A surface that mixes lysines and an arginine with tyrosine, tryptophan and histidine rings poses an awkward problem: a binder has to cover nonpolar atoms without stranding charged and polar groups away from water. Such a site, on a YdhG-like domain-containing protein from Nocardioides, was the target for the antibody Fv followed here. All structures and binding effects came from computation, not experiment.

Target: MPKFDSIDDYLASLPDDQRAVVEQIERRVLAVAPDATRVIRYDMPTWQVDGSSLVHAAAWKKHVSLYPVPAAGDADLDRDLAPYAGAKGTLKFSYAEVDYDLIERAVRRLARTRT

Starting antibody: VH: EVQLVESGGGLVQPGGSLRLSCAASGFTFKDYAMNWVRQAPGKGLEWVGEIDDEDYDYTTHYAESVKGRFTISRDDSKNSLYLQMNSLKTEDTAVYYCAREVYADDYRPLFILGFDPWGQGTTVTVSS VL: DIVMTQTPLSLSVTPGQPASISCKSSQSLLNEYGFTGLNWVLQKPGQSPQRLIYEVSNRASGVPDRFSGSGSGTDFTLKISRVEAEDVGVYYCMQSLEGTTFGQGTKLEIK

Computed backbone of the complex, before any changes:
């Protein structure tokens, strides 16, 4: 059974400060992909374009993560993402370090490199 | 050298409880999700459950056959994985293995490349 | 839960001859990123299980090239091109798409 039926149910489950972070991430995702469909995949918020996942995001106790890391090939973005990229294809930000402009850049790269 | 060593198996009566331990060495234990798998005498492998690492808030998942009776926990400071088994039944009799998840280095999220290593196993016998 | 069905459940092979084990899943093991969550595990007599093949066709470290995996979607095959005495044991397919489930196992014996 899926843990959440919708992004709204997921958001309702979060503490207020974590909810605000995920809502800001959603705003940046929708700035890149205004017509994205809001679904749950892997028990986390997922935004889909043309039926395939563009990006996933989840708030955890100590950090927020985005999945997947954008494909390498943009030197400035690759450098700026490097402190946040993990071994499992994850972008991980402590709540003190969330950079919504950087997230928007990452999502824009994901959108351009979709296959 | 990467190793997993289970302990805590033994003989227990139906309705009883037992706690298994799995000691990890030779790798950064805190970065890996861990699993319990069991094998009843003369039978195949049966997944029992998993516990994620701290990045996933230590979320646990269980096979339906053990939900509500078994609890998986971990202590990253001790490189240790645990299985608390309550309300034991005779069908819980098995060798219990701990196993480490394997991941792709650059893989996109939530994909497991099997388990490696596996421990040597510890035997639990539930009988009257 | 995803059900994994292996055939045959027991296999007796003359040394030097090929062996083939089938594994079928109750649903596709292909995820939305193009990865297939199908693995093979070997348990030799008296030993713990060991990783044999991961993601359909990739041999784990130290696994001889006489072992090969293939398949897609719901249908998968493990082949041993020339069985040796050290290959005896029980072979399990294992799905890792949604949780983890194992096939029933295939016991390989030498004739």

The prefixes H: and L: mark the antibody's heavy and light chains, each numbered sequentially, and target residues have no prefix. Each design was made from, and compared with, the best one so far, called the reference.

## Design 1: A charge reversal in CDR-H2

H:Glu54Arg replaced an acid that formed a salt bridge with Lys62. Predicted affinity fell sharply, and the antibody could not be placed reliably on the target. An arginine probably repelled the lysine.

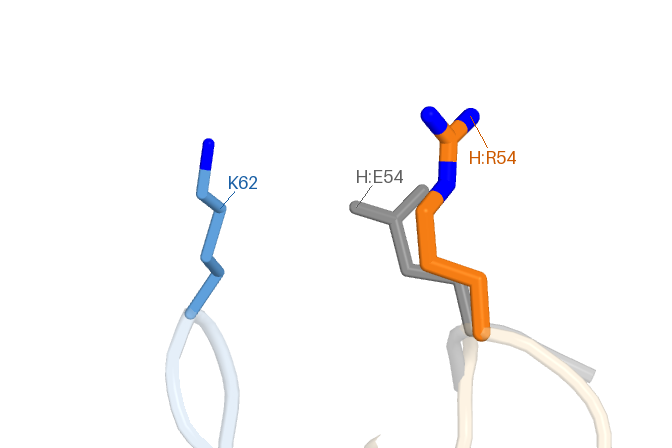
H:Glu54Arg beside Lys62, with the old side chain in gray, the new one in orange and the target in blue. In every panel, a dashed line is a polar contact in that particular model; some don't hold up in repeat predictions, and the text doesn't count them.

## Design 2: Two peripheral positions

H:Ile112Met changed a residue with no lasting target contact, and L:Asn31Asp one that grazed Tyr42. Computed binding stayed about level, and the reference was kept. The new residues were just as uninvolved, which probably explained the tolerance.

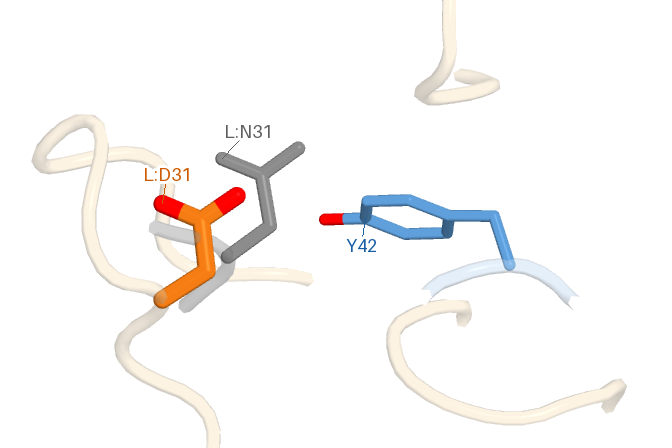
L:Asn31Asp near Tyr42.

## Design 3: Three neighbors and a proline

H:Glu54Gln and H:Asp55Glu altered the salt-bridge partners of Lys62 and Lys92. They came with H:Tyr56Pro, where the ring lay against Trp60 and Tyr67, and H:Pro109Glu, also at Tyr67. This was a far poorer predicted binder, with no dependable binding geometry. Proline may have distorted CDR-H2, but no single edit could be blamed.

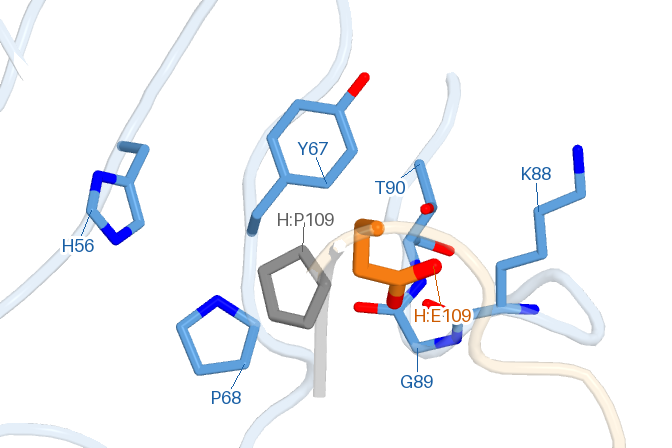
H:Pro109Glu laid onto the reference pose, near His56, Tyr67, Pro68 and Lys88.

## Design 4: Two aspartates near Lys88

H:Asp31Trp and H:Asp105Gln removed acids that only brushed Lys88, the latter also Ala87. Computed binding went down steeply. The tryptophan still skimmed Lys88 and the glutamine skimmed Gly89, so contacts explained little. Longer-range attraction to the lysine may have been lost.

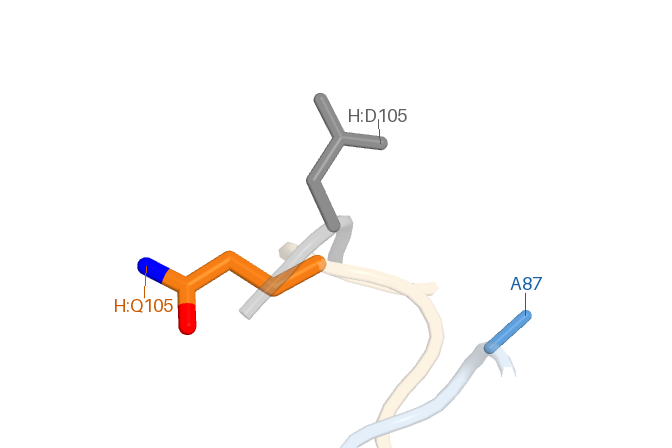
H:Asp105Gln near Ala87.

## Design 5: Phenylalanines in CDR-H3

H:Tyr103Phe took the hydroxyl off a ring that barely reached Lys88, and H:Leu110Phe enlarged a side chain resting on Tyr42. Predicted affinity rose, and this design became the reference.

H:Phe103 settled against Lys88, while H:Phe110 reached Tyr42, Met44, His56 and Tyr67. Backbone hydrogen bonds appeared between H:Asp31 and Lys88 and between H:Asp106 and Gly89, though H:Asp55 stopped packing against His63. A broad ring plausibly filled the aromatic patch better than leucine, but the two edits shared the credit.

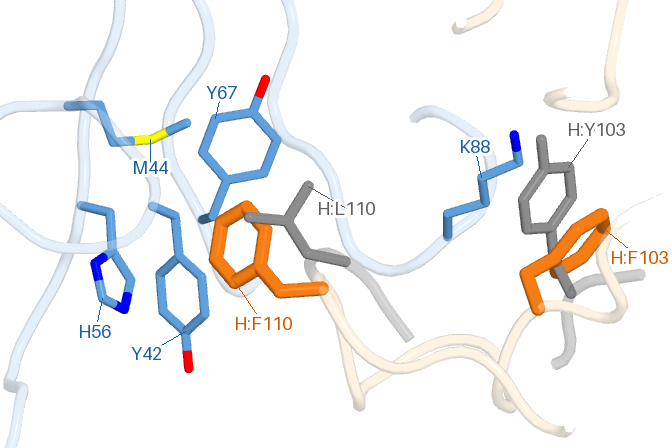
H:Leu110Phe and H:Tyr103Phe with Tyr42, Met44, His56, Tyr67 and Lys88.

## Design 6: An acid and three rings

H:Asp55Gln neutralized the partner of Lys92, and H:Tyr56Phe trimmed the ring on Trp60 and Tyr67. H:Phe103Tyr restored the hydroxyl by Lys88, and H:Phe110Val shrank the residue in the aromatic patch. The result was expected to be a much weaker binder.

The antibody shifted, and H:Val110 lay against Lys88, away from the patch. H:Tyr103 hydrogen-bonded to Lys88 and H:Phe56 kept its neighbors, but the salt bridges to Lys62 and Lys92 vanished. Lost packing and lost charge pairing probably both contributed.

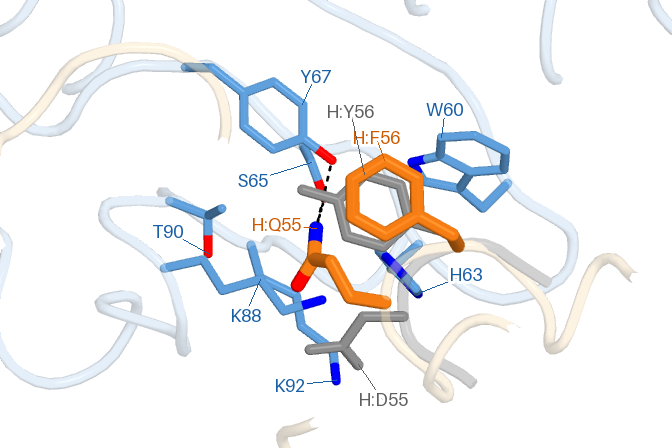
H:Asp55Gln and H:Tyr56Phe with Trp60, His63, Tyr67, Thr90 and Lys92.

## Design 7: Three aspartates and H:Phe110

H:Asp31Ser and H:Asp53Gln replaced residues holding Lys88 by a backbone hydrogen bond and a salt bridge, respectively. H:Asp106Val changed the backbone partner of Gly89, and H:Phe110Leu removed the ring from the aromatic patch. Computed binding went down.

In a shifted pose, H:Ser31 and H:Gln53 made no stable contact, H:Val106 only grazed the target, and H:Leu110 kept just Tyr42. Less negative charge around Lys88 and a poorly filled patch were the likely costs.

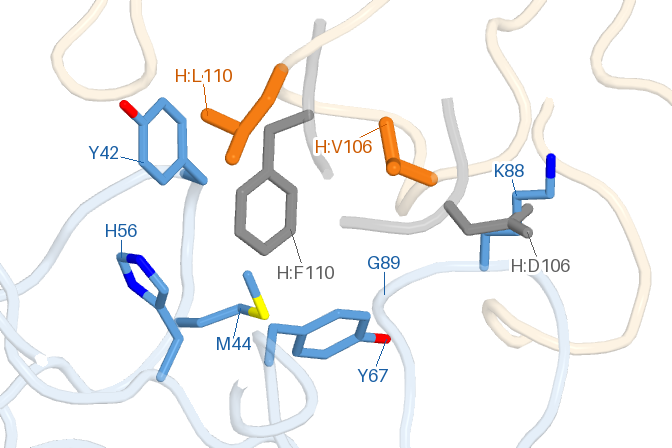
H:Phe110Leu and H:Asp106Val with Tyr42, Met44, His56, Tyr67, Lys88 and Gly89.

## Design 8: Edits in four loops

H:Phe29Leu changed a residue away from the interface, H:Glu54Ile the partner of Lys62, and H:Phe110Gly the occupant of the aromatic patch. L:Tyr33Phe altered a ring that touched Tyr42 and hydrogen-bonded to His56. Predicted affinity fell a long way.

H:Ile54 lost the salt bridge, H:Gly110 hardly reached Tyr42, and L:Phe33 lay on Ser53 and His56 without the hydrogen bond. Stripping the side chain from the patch was probably one of several penalties.

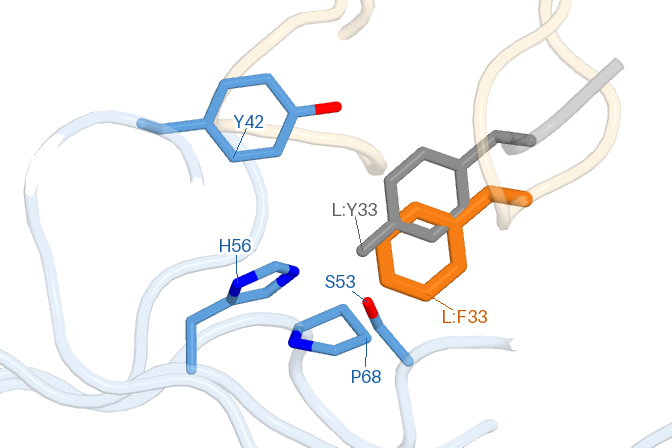
L:Tyr33Phe among Tyr42, Ser53, His56 and Pro68.

## Design 9: A pair in CDR-L1

L:Glu32His replaced an acid that paired with Arg41 and hydrogen-bonded to Ser53, while L:Tyr33Met replaced the ring at Tyr42 and His56. This made a much poorer predicted binder.

L:His32 still touched and hydrogen-bonded to Arg41, but the salt bridge and the Ser53 bonds were gone, and L:Met33 moved to Pro68. Neither seemed able to reproduce the polar network of a carboxylate and a phenol.

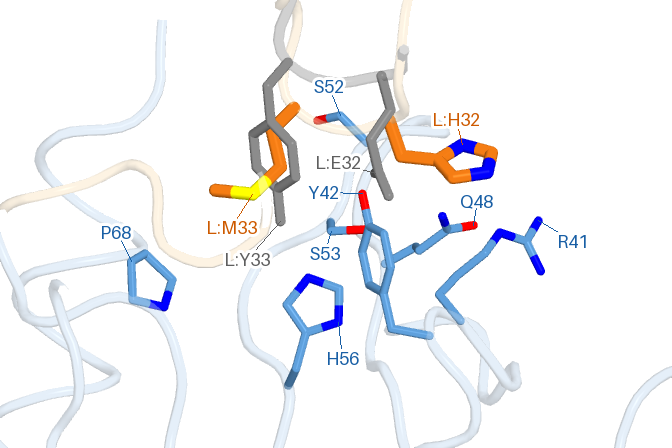
L:Glu32His and L:Tyr33Met with Arg41, Tyr42, Ser53, His56 and Pro68.

## Design 10: Two acids and two reversions

H:Tyr32Asp and L:Asn31Asp changed residues on the fringes of Lys88 and Tyr42, respectively. H:Phe103Tyr and H:Phe110Leu undid the phenylalanines on Lys88 and the aromatic patch. Predicted affinity fell.

H:Asp32 gained a salt bridge to Lys88, and H:Tyr103 stayed against that lysine, but H:Leu110 missed Met44 and Tyr67. The added charge pair apparently could not offset the other changes.

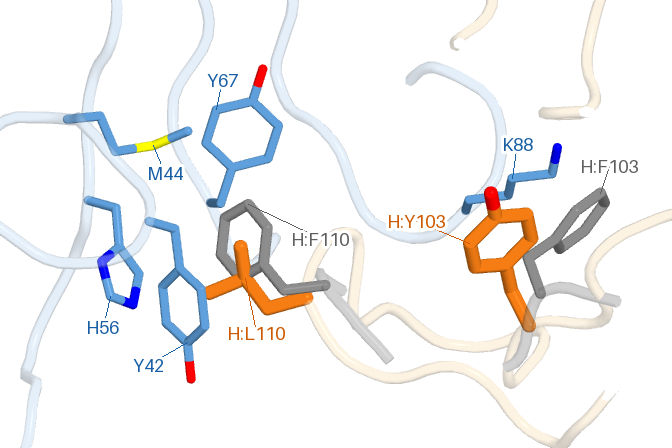
H:Phe110Leu and H:Phe103Tyr with Tyr42, Met44, His56, Tyr67 and Lys88.

## Design 11: Alanine in CDR-L1

L:Tyr33Ala, on its own, removed the ring that leaned on Tyr42 and hydrogen-bonded to His56. The design was expected to be a weaker binder. Alanine made no lasting contact, and although nearby packing rearranged, it apparently could not replace the tyrosine's reach and hydroxyl.

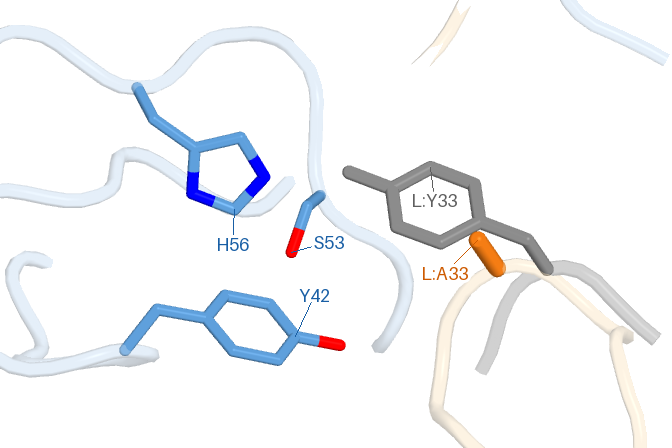
L:Tyr33Ala near Tyr42, Ser53 and His56.

## Design 12: CDR-H3 and a CDR-H1 ring

H:Tyr32Phe changed a marginal neighbor of Lys88, and H:Tyr107Arg one of Pro68 and Gly89. H:Asp106Gly altered the backbone partner of Gly89, and H:Phe110Tyr added a hydroxyl in the aromatic patch. Computed binding went down.

H:Tyr110 retained only Tyr42, the Gly89 bond disappeared, and the other new residues made only glancing contact. The patch may have had no room for a hydroxyl, or glycine may have loosened the loop.

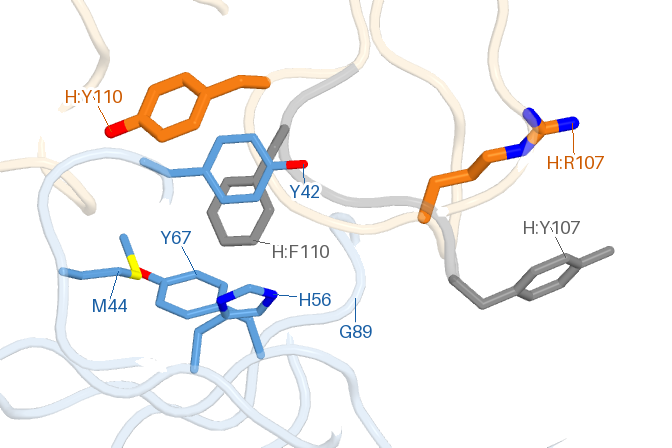
H:Phe110Tyr and H:Tyr107Arg with Tyr42, Met44, His56, Tyr67 and Gly89.

## Design 13: Threonine in CDR-H2

H:Asp55Thr replaced a residue with a salt bridge to Lys92 and a backbone hydrogen bond to His63. Predicted affinity fell sharply.

The threonine instead touched Thr90 and made a backbone hydrogen bond to Tyr67, while neighboring H:Glu54 lost Lys62. This lone edit suggested that the aspartate both paired with Lys92 and kept its loop in register.

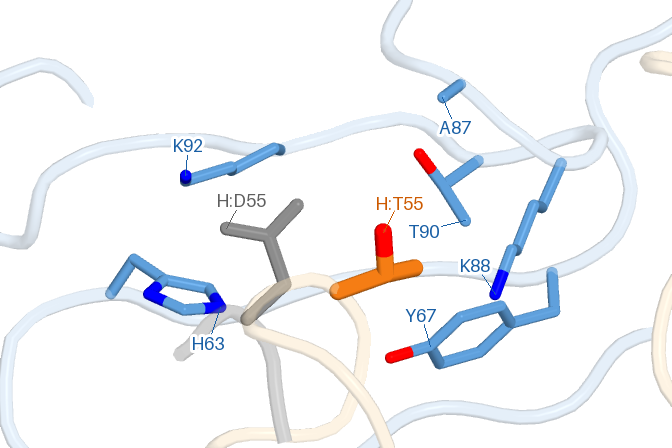
H:Asp55Thr with His63, Tyr67, Thr90 and Lys92.

## Design 14: Two threonines

H:Asp55Thr again replaced the partner of Lys92 and His63, now with H:Pro109Thr, where proline sat on Tyr67 and Pro68. The pair gave a far poorer predicted binder.

H:Thr55 made backbone hydrogen bonds to Trp60 and His63, and H:Thr109 moved to Lys88. Keeping a bond to His63 did not appear sufficient when the Lys92 salt bridge was missing.

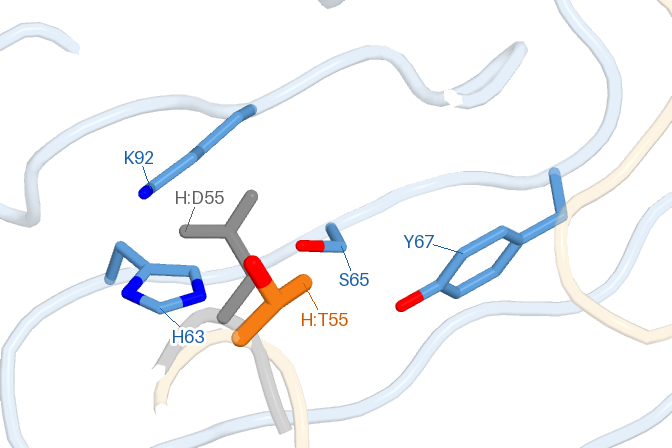
H:Asp55Thr with His63, Ser65, Tyr67 and Lys92.

## Design 15: Polar residues for four rings

H:Tyr56Arg replaced the ring on Trp60 and Tyr67, and H:Phe110Arg the one in the aromatic patch. H:Tyr32Asn changed a ring that brushed Lys88, and H:Tyr107Ser one that brushed Pro68 and Gly89. Computed binding went down by a wide margin.

H:Arg110 and H:Asn32 had no stable contacts, H:Arg56 kept only Trp60, and H:Ser107 stayed peripheral. Vacating the patch while adding positive charge near lysines was the probable cause.

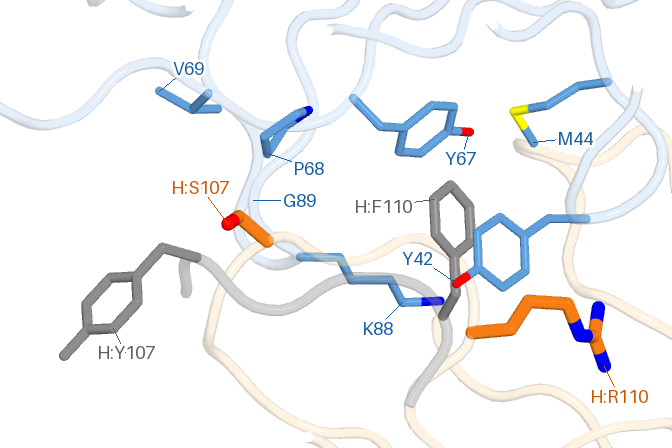
H:Phe110Arg and H:Tyr107Ser with Tyr42, Met44, Tyr67, Pro68, Val69, Lys88 and Gly89.

## Design 16: Arginine in CDR-H3

H:Tyr107Arg, alone this time, replaced the ring that skimmed Pro68 and Gly89. This was a better predicted binder and became the reference.

The arginine lay along Val69 and Ala72, while H:Asp55 gained packing with His63 and L:Tyr33 with Pro68. Its long, flexible side chain probably reached an uncharged stretch that the tyrosine had missed. In design 12, its companion edits had apparently masked or prevented that benefit.

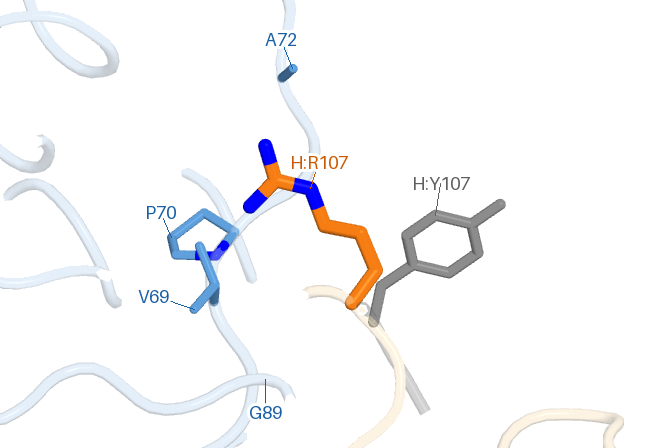
H:Tyr107Arg with Val69, Pro70, Ala72 and Gly89.

## Design 17: Around H:Tyr56

H:Tyr56Glu put an acid in place of the ring on Trp60 and Tyr67. It came with H:Asp52Asn, H:Tyr58Gly and H:Phe111Ala, all at positions without lasting target contact. Predicted affinity rose, making this the new reference.

H:Glu56 stayed against Trp60 and hydrogen-bonded to Tyr67, while the other three remained out of contact. L:Tyr33 gained packing with His56, although the Lys62 salt bridge and the Gly89 backbone bond were lost. Glutamate plausibly suited the tyrosine hydroxyl and the positive surroundings, but the other edits could have helped by reshaping the loops.

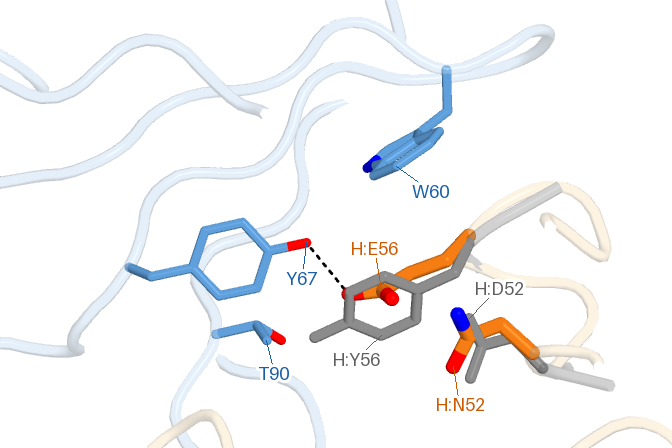
H:Tyr56Glu and H:Asp52Asn with Trp60, Tyr67 and Thr90.

## What this target wanted

Design 17 was the best overall, and a far better predicted binder than the starting antibody. It carried H:Asp52Asn, H:Tyr56Glu, H:Tyr58Gly, H:Tyr103Phe, H:Tyr107Arg, H:Leu110Phe and H:Phe111Ala.

Final antibody: VH: EVQLVESGGGLVQPGGSLRLSCAASGFTFKDYAMNWVRQAPGKGLEWVGEINDEDEDGTTHYAESVKGRFTISRDDSKNSLYLQMNSLKTEDTAVYYCAREVFADDRRPFAILGFDPWGQGTTVTVSS VL: DIVMTQTPLSLSVTPGQPASISCKSSQSLLNEYGFTGLNWVLQKPGQSPQRLIYEVSNRASGVPDRFSGSGSGTDFTLKISRVEAEDVGVYYCMQSLEGTTFGQGTKLEIK

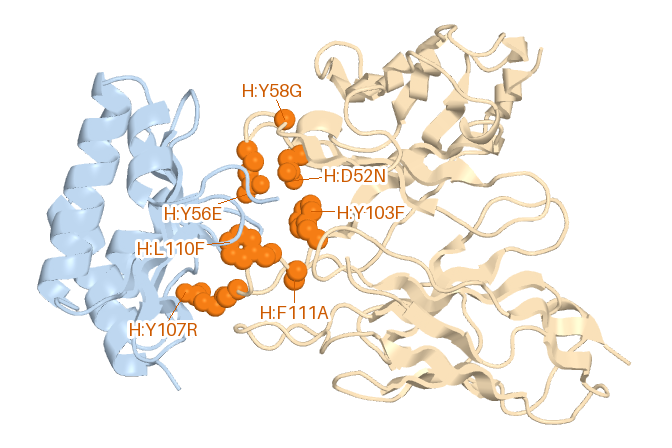
The final complex, with the target in pale blue, the antibody in pale orange and side chains that differ from the start as orange spheres.

The predictions favored nonpolar packing by CDR-H3, flanked by acids. H:Phe110 covered Tyr42, Met44, His56 and Tyr67, with H:Pro109 on Tyr67 and Pro68 and H:Phe103 on Lys88. Among the acids, H:Asp55 paired with Lys92, H:Asp53 with Lys88 and L:Glu32 with Arg41, while H:Asp31 met Lys88, H:Glu56 met Trp60 and Tyr67, and H:Asp57 met Trp60 and Lys61. L:Tyr33 supplied a ring and a hydrogen bond at His56, and the long H:Arg107 reached Val69 and the backbone of Pro70.

The predictions disfavored replacing H:Asp55, truncating L:Tyr33, stripping acids from around Lys88 or facing Lys62 with an arginine. Every design that exchanged H:Phe110 for something smaller or more polar also lost predicted affinity, though always alongside other edits. Added positive charge was favored only at H:Arg107, where it lay along uncharged target residues.